# Side-chain replacements in a minibinder against an MpaB family oxygenase

The target was an oxygenase MpaB family protein from *Streptomyces*, possibly a single domain of it. The site was a largely helical surface of aromatic, aliphatic and charged residues, which a 78-residue minibinder engaged mainly through its helices 1 and 3.

Target sequence: MGRYSRLREIRRMDPARDCAEILRLMSRYEFPWDFRQGLGVAFLRDYGVPRISVLPDRTQEFERNGQKRYDDTVLFGYEMTAEGFESERAREAARRLNRIHARYRIPNEDYLYVLATTVVGPKRWIDRFGWRPLCPQEVRAMAEAARRTAALMGIAGAPETYEGFEELLD

Starting binder, the initial lead: LSKKVIALSIRLYKVIEEILSDPSDDTEEYISQLKSLLNEAKSMYENASDDDEEDKELLEDMISMMESIIKKLEEKLQ

The two are predicted to dock like this:
């Protein structure tokens, strides 16, 4: 059946080598609506992070710049995977995001938390509401892409597995 | 973003997290909770001024998400 042809292609791919392409197939063809919904859940969860919610005098500044930062994070996710994580496009996107974040002195652990929500949110949403479960290659590709995003952004301590990212949220 | 909208997003996130992690799938109770939050979000949206563009954008996203989840849960009830 044509419905499962991309799943069969993905199962033959290597998540360590092909994670950007696997994510493009997932987000554009296999789960375009559900992937966006899962990222939306991740976005909602990030508002619960105390340092993002900010102190009273900084709340107004956070609201103006924090909302832009979350929108930029989604955009940077696309930029980092568009031509691969080793591209100049990906490096430039990471530098832009890091300049924005440097203004707020956000601890490494909060960056890890936000990163983990972008992995766990879509995975849990698709498992619950998607038309099929994610295969192991898809799950490993999500974790690998997050690890490579962390490396580009200078975030320390990214786990190697999906389960590691899940533990950061629990 | 106003503090009221942020607080609503946190409440919504907690309900969604329960739905996604609950193996028992108490679908009717989740639908009831989501409908209550949905009504609250719609009221905030209707009362928001034109100067509250960021509030309206987040509220629209939350409303769309809740309507989608409610629809999927109602389909499971058959």

No binder was made or assayed; all structures and binding effects were computed.

## 1. Ile16Val/Ile19Phe

In binder helix 1, Ile16 lay against target Val41, and Ile19 grazed target Arg128 and Phe129. With both replacements in place, predicted affinity fell.

Val16 touched target Val41 and Trp125, and Phe19 pressed against target Arg128 and Phe129. Binder Ser68 lost target Trp33, so the added packing may have come at the expense of helix 3.

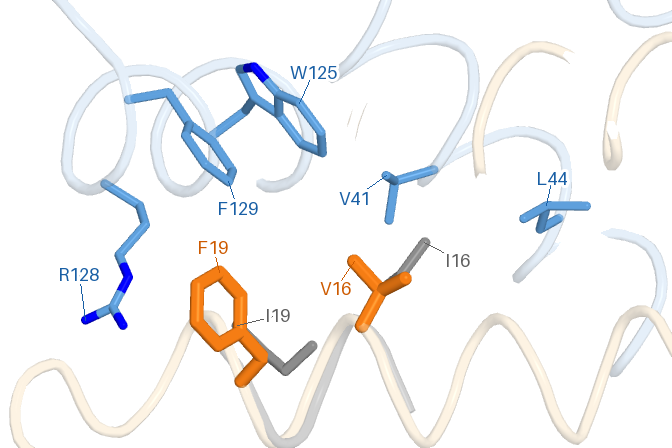
Ile16Val/Ile19Phe near target Val41, Trp125, Arg128 and Phe129, with old side chains gray, new ones orange and target residues blue. Throughout, dashed lines are the polar contacts of just the one model drawn; the text follows the consensus of the predictions, so the two can differ.

## 2. Tyr13His/Ile69Phe

Binder Tyr13 covered target Val41, Leu44 and Arg45 and hydrogen-bonded to the arginine, while Ile69, in helix 3, met target Trp125. The variant was expected to bind less avidly than the current lead.

It could not be placed reliably on the target. Histidine's shorter reach or phenylalanine's bulk could have been responsible.

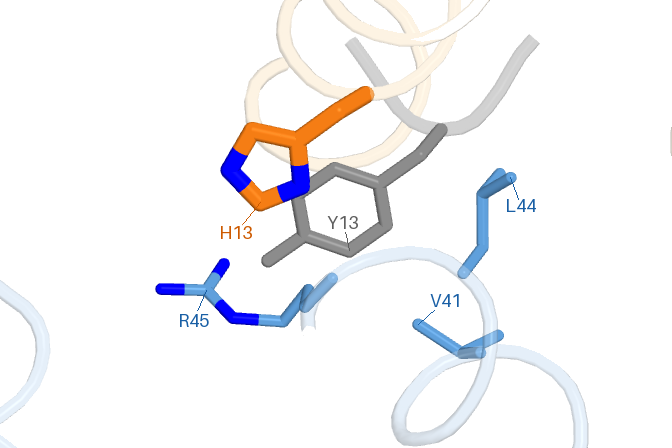
Tyr13His beside target Val41, Leu44 and Arg45.

## 3. Glu53Lys/Asp61Gln/Lys72Arg

In helix 3, Glu53 and Asp61 had no stable partners, and Lys72 rested on target Trp33 and Phe129. Modelled binding improved, and the variant became the current lead.

Lys53 stayed free, and Gln61 brushed target Phe43. Arg72 formed a salt bridge with target Asp34 and both packed against target Phe129 and hydrogen-bonded to its backbone. A guanidinium group suits such shared bonding, although its contribution was not isolated.

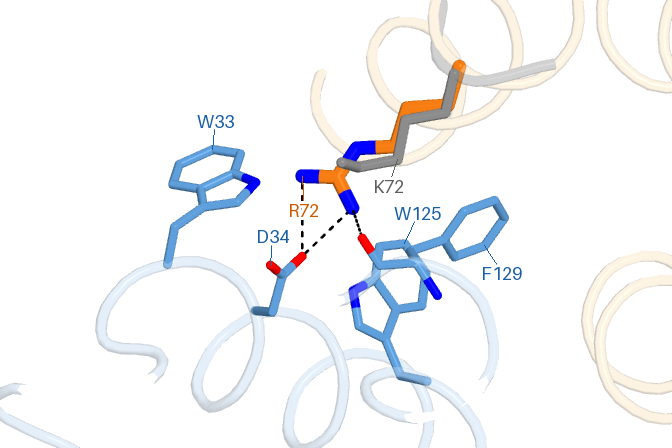
Lys72Arg among target Trp33, Asp34, Trp125 and Phe129.

## 4. Leu20Phe/Met65Ile

Binder Leu20 sat against target Arg124, Trp125, Arg128 and Phe129, and Met65 against target Gly40, Val41 and Leu44. The pair left predicted binding on par with the current lead and was not retained.

Both new residues kept those partners, though binder Ile16 lost target Val41. Each position apparently tolerated another hydrophobic shape.

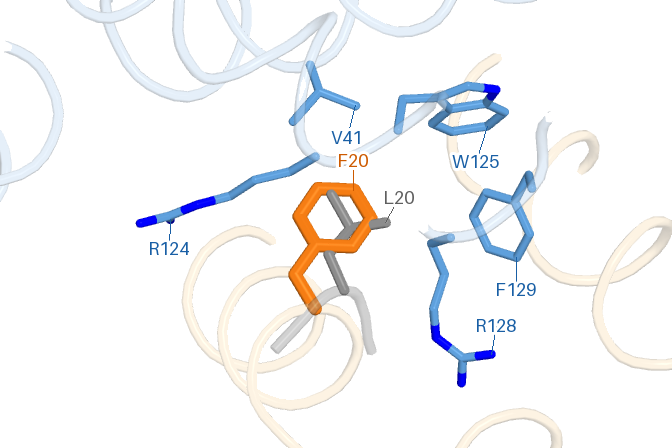
Leu20Phe beside target Arg124, Trp125, Arg128 and Phe129.

## 5. Ile16Val/Arg72Phe

Binder Ile16 touched target Val41, and Arg72 linked target Asp34 and Phe129. Once the replacements were introduced, computed affinity was lower.

Val16 kept its partner, and Phe72 still met target Phe129. The ring could supply neither the salt bridge nor the backbone hydrogen bond, a plausible cost, though Val16 may also have contributed.

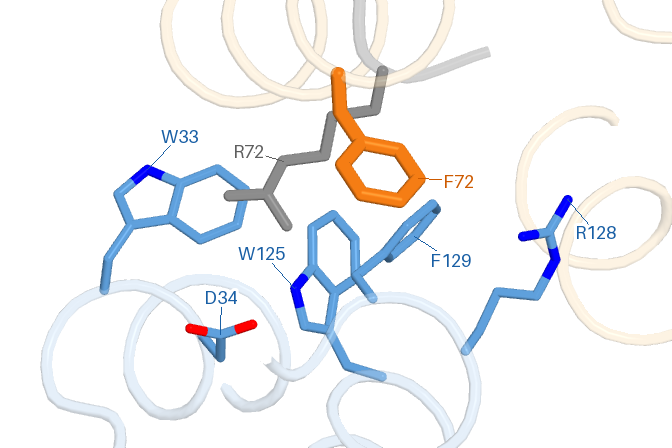
Arg72Phe near target Trp33, Asp34 and Phe129.

## 6. Tyr13Met/Glu17Tyr

Both helix 1 residues engaged target Arg45, Tyr13 by packing and Glu17 through a salt bridge. This binder was predicted to bind far less avidly than the current lead.

Met13 still touched target Arg45, and Tyr17 lay on target Val41 and Arg45. Neutral packing was probably a poor substitute for an opposite charge.

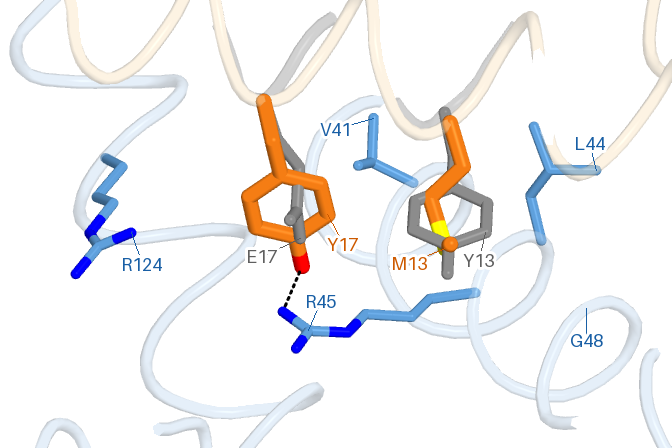
Tyr13Met/Glu17Tyr near target Val41, Leu44 and Arg45.

## 7. Leu1Met/Ser9Val/Arg72Tyr

The binder's N-terminal Leu1 contacted target Tyr47, Ser9 skimmed target Leu44 and Tyr47, and Arg72 bonded to target Asp34 and Phe129. In the model, binding deteriorated.

Met1 and Val9 met target Tyr47, and binder Gln61 gained target Tyr70. Tyr72 kept only its packing against target Phe129, and binder Glu17 parted from target Arg45. The lost polar bonds likely outweighed the added packing.

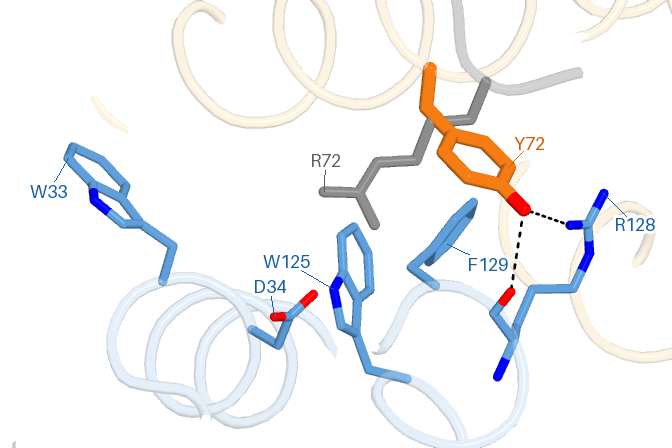
Arg72Tyr beside target Asp34, Trp125 and Phe129.

## 8. Ser24Gly/Glu54Ala

Ser24, in a binder loop, had no lasting contact, while Glu54, in helix 3, leaned on target Arg64. The variant was predicted to match the current lead and was not adopted.

Gly24 remained unengaged, and Ala54 only just reached target Glu63, suggesting that the contact with target Arg64 was dispensable.

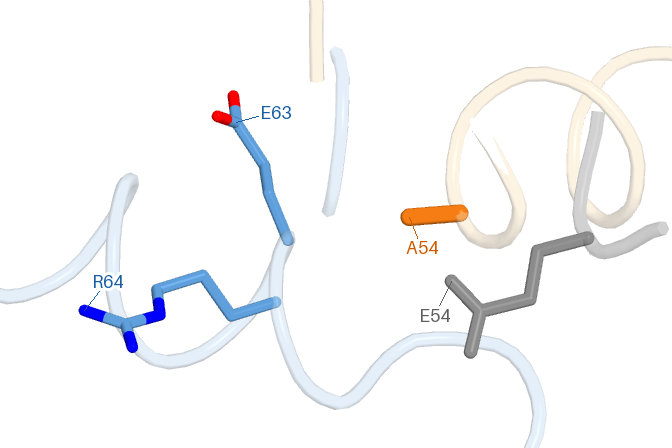
Glu54Ala near target Glu63 and Arg64.

## 9. Leu58Ser/Gln61Glu

In helix 3, Leu58 packed against target Tyr47, and Gln61 lightly touched target Phe43. With these replacements, expected affinity declined.

Neither new residue held a steady contact. Serine was probably too small and polar to cover the tyrosine ring, and the added negative charge found no partner.

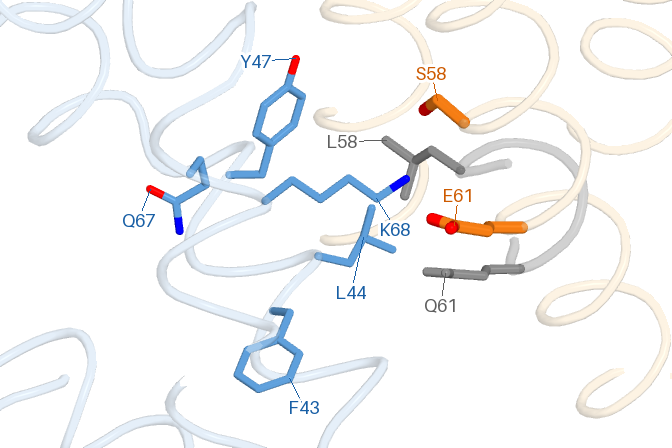
Leu58Ser/Gln61Glu near target Phe43, Leu44 and Tyr47.

## 10. Glu17Arg/Leu58Arg/Arg72Lys

Binder Glu17 paired with target Arg45, Leu58 lay on target Tyr47, and Arg72 joined target Asp34 and Phe129. The model indicated less avid binding than for the current lead.

Arg17 disengaged, while Arg58 packed against and hydrogen-bonded to target Tyr47. Lys72 kept the salt bridge and touched target Trp125 and Phe129 but lacked the backbone bond. Binder Ser9 gained a hydrogen bond to the target Leu44 backbone. Charge reversal beside target Arg45 was one likely liability.

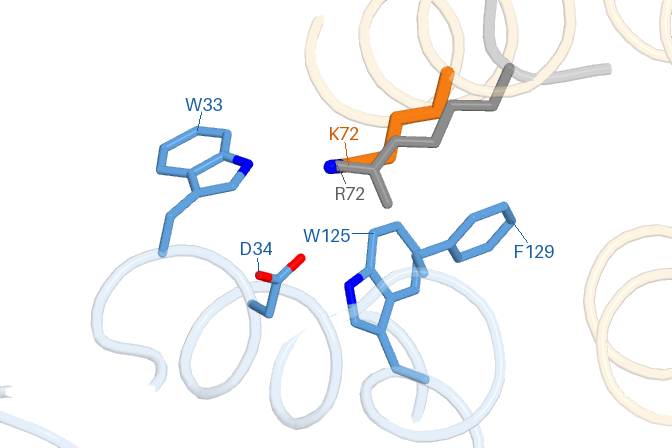
Arg72Lys among target Asp34, Trp125 and Phe129.

## 11. Glu17Tyr/Arg72Ile

Binder Glu17 and Arg72 formed salt bridges with target Arg45 and Asp34, respectively. Predicted binding deteriorated sharply.

Tyr17 merely grazed target Arg45, Arg124 and Asp170, and Ile72 rested on target Trp33 and Phe129. Removing charge pairs from both helices plausibly explained the large drop.

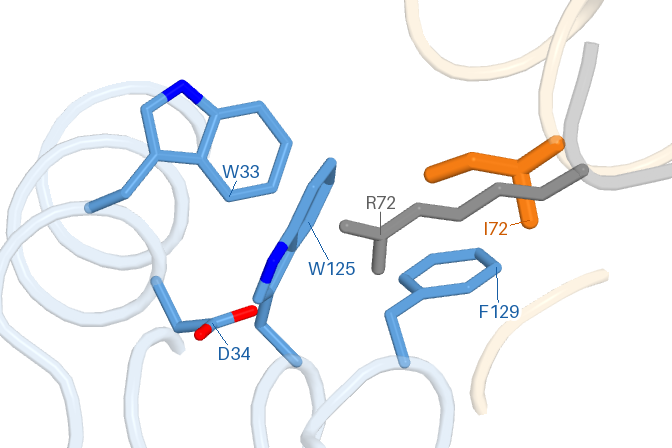
Arg72Ile near target Trp33, Asp34 and Phe129.

## 12. Lys3Arg/Ile10Leu

In helix 1, Lys3 had no regular partner, and Ile10 lay over target Gly48. Computed binding was comparable to that of the current lead, which was kept.

Arg3 stayed free, and Leu10 covered the same glycine, which seemed to accept either aliphatic shape.

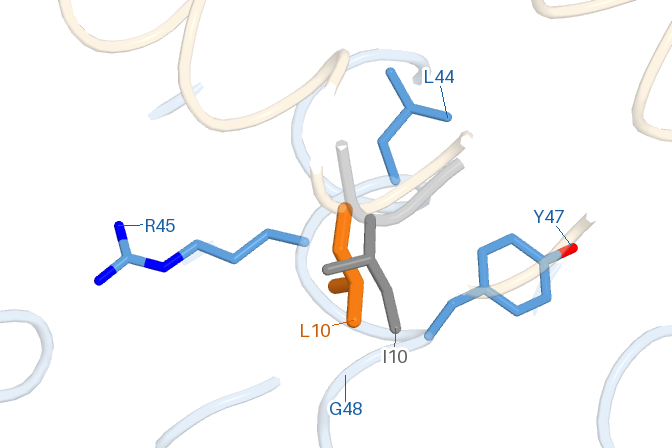
Ile10Leu near target Tyr47 and Gly48.

## 13. Met65Ile/Lys76Gln

Binder Met65 contacted target Gly40, Val41 and Leu44, while Lys76, late in helix 3, sat near the like charge of target Arg128. With both replacements, predicted affinity rose, making this variant the current lead.

Ile65 retained target Gly40 and Leu44, Gln76 hydrogen-bonded to target Arg128, and the binder's Leu1 backbone bonded to target Glu63. Exchanging repulsion for a hydrogen bond was the likelier cause, since Met65Ile had appeared without benefit in variant 4, but neither was tested alone.

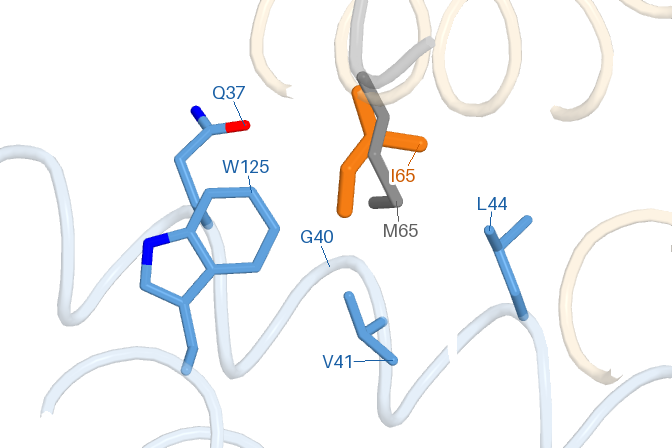
Met65Ile beside target Gly40, Val41 and Leu44.

## 14. Leu1Tyr/Ser68Leu

Binder Leu1 touched target Tyr47 and bonded through its backbone to target Glu63, while Ser68 brushed target Gln37 and Trp125. The variant was expected to bind less avidly than the current lead.

Tyr1 kept the packing but lost the bond. Leu68 pressed against both neighbors, and binder Arg72 gained a hydrogen bond to target Gln37, but binder Ile65 left target Gly40. The larger leucine may have disturbed the seating of helix 3.

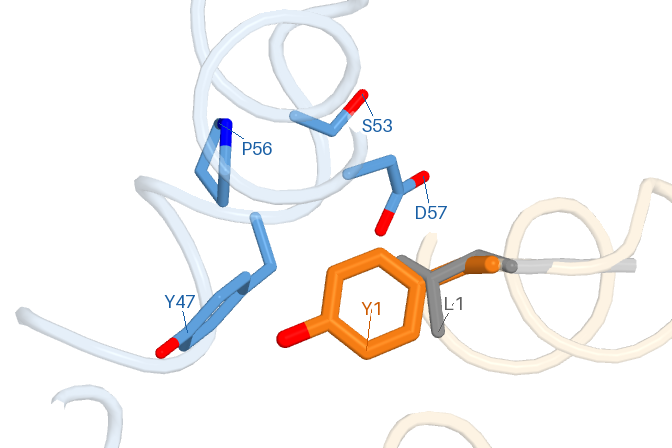
Leu1Tyr near target Tyr47, Ser53 and Pro56, with the old binder superimposed on the new pose.

## 15. Leu1Trp/Pro23Tyr

Binder Leu1 engaged target Tyr47 and Glu63, and the loop residue Pro23 lay just within reach of target Arg128. Modelled binding worsened.

Trp1 met target Tyr47 without the backbone bond to target Glu63, and Tyr23 packed against target Arg128. Terminal bulk or the loss of proline's rigidity may have hurt, but the contacts left the cause unclear.

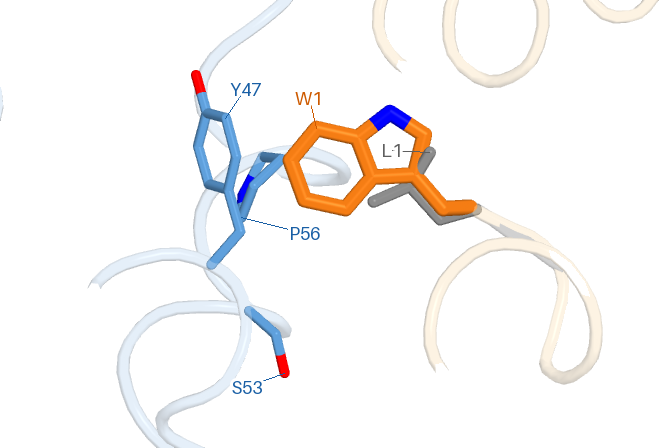
Leu1Trp near target Tyr47, Ser53 and Pro56, with the old binder overlaid on the new pose.

## 16. Ile19Met/Met62Phe

The backbone of binder Ile19 hydrogen-bonded to target Arg128, and Met62, in helix 3, contacted target Leu44. The resulting binder was predicted to be inferior to the current lead.

Met19 reached target Trp125 and Phe129, Phe62 spread over target Phe43, Leu44 and Tyr47, and the pose shifted. Contacts appeared elsewhere, including a salt bridge from binder Asp25 to target Arg128. However, binder Arg72 lost its packing against target Phe129, and Gln76 its bond to target Arg128. The new side chains possibly pushed helix 3 out of position.

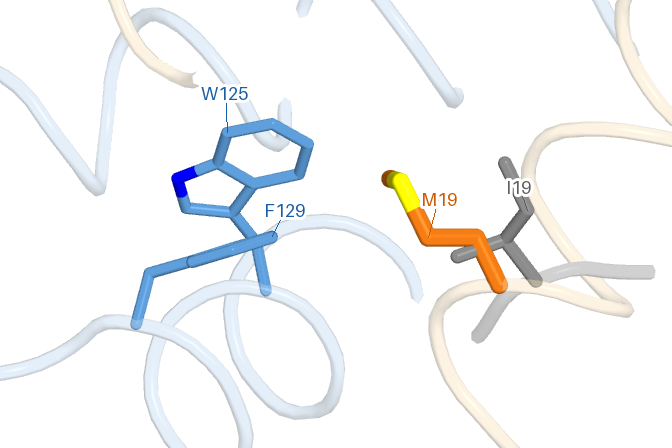
Ile19Met beside target Trp125 and Phe129.

## 17. Ser68Thr/Ile69Ala

In helix 3, Ser68 skimmed target Gln37 and Trp125, and Ile69 lay against target Trp125 and Phe129. Once the pair was introduced, computed affinity increased, and the variant became the current lead.

Thr68 hydrogen-bonded to target Trp33 and packed against target Trp125, while Ala69 kept target Phe129. Binder Tyr13, Ile19 and Gln61 gained packing with target Leu44, Phe129 and Gly40, respectively. Polar links from binder Leu1, Glu17 and Ile19 to target Glu63, Arg124 and Arg128 were lost. Alanine may have let the helix settle closer as threonine added both bonding and packing, though their effects were not separated.

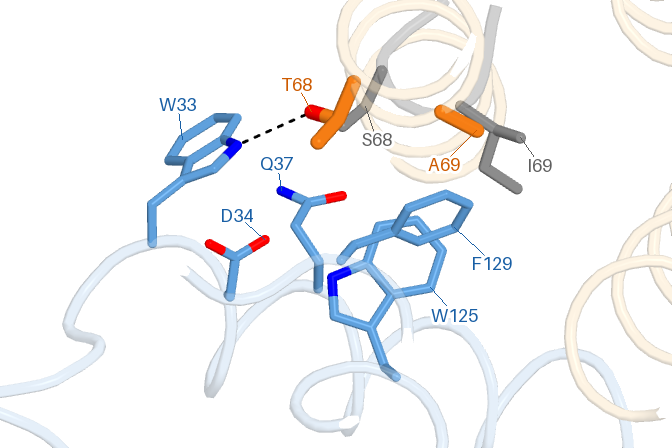
Ser68Thr/Ile69Ala among target Trp33, Gln37, Trp125 and Phe129.

## Final design and preferences of the site

Variant 17 was the best design overall, carrying Glu53Lys/Asp61Gln/Met65Ile/Ser68Thr/Ile69Ala/Lys72Arg/Lys76Gln. It was predicted to bind far better than the starting binder, and its interface was modelled with confidence.

Final sequence: LSKKVIALSIRLYKVIEEILSDPSDDTEEYISQLKSLLNEAKSMYENASDDDKEDKELLEQMISIMETAIKRLEEQLQ

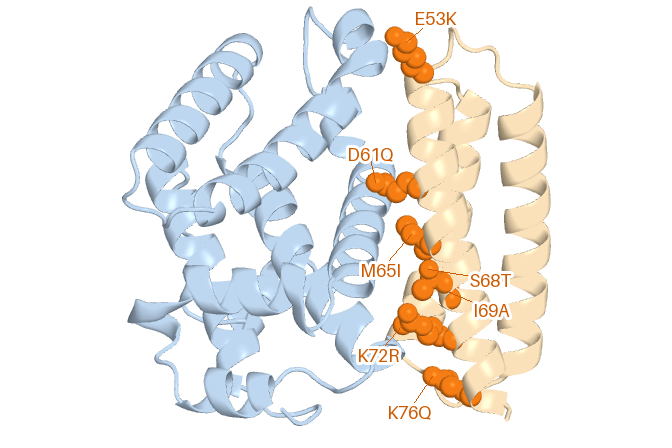
The final complex, with the target pale blue, the binder pale orange and side chains that differ from the start as orange spheres.

The predictions favored hydrophobic cover for target Val41, Leu44, Tyr47 and Gly48, supplied by binder Leu1, Ile10, Leu12, Tyr13, Ile16, Leu58, Met62 and Ile65. Around target Trp125 and Phe129, they favored aliphatic residues at binder positions 19, 20 and 73, with a small alanine at 69 accompanying Thr68.

The preferred polar groups matched their target partners: binder Tyr13 with Arg45, Thr68 with Trp33, Arg72 with Asp34 and the Phe129 backbone, and neutral Gln76 with Arg128. Glutamate was also favored at binder position 17, although its salt bridge was absent from the final model.

The predictions argued against positive charge facing the target's arginines and against uncharged replacements for binder Glu17 or Arg72. Variants with new aromatic rings at binder positions 1, 19, 62 or 69 also had weaker predicted binding, though always alongside other replacements. Overall, the models favored close fit and complementary polar groups over added bulk.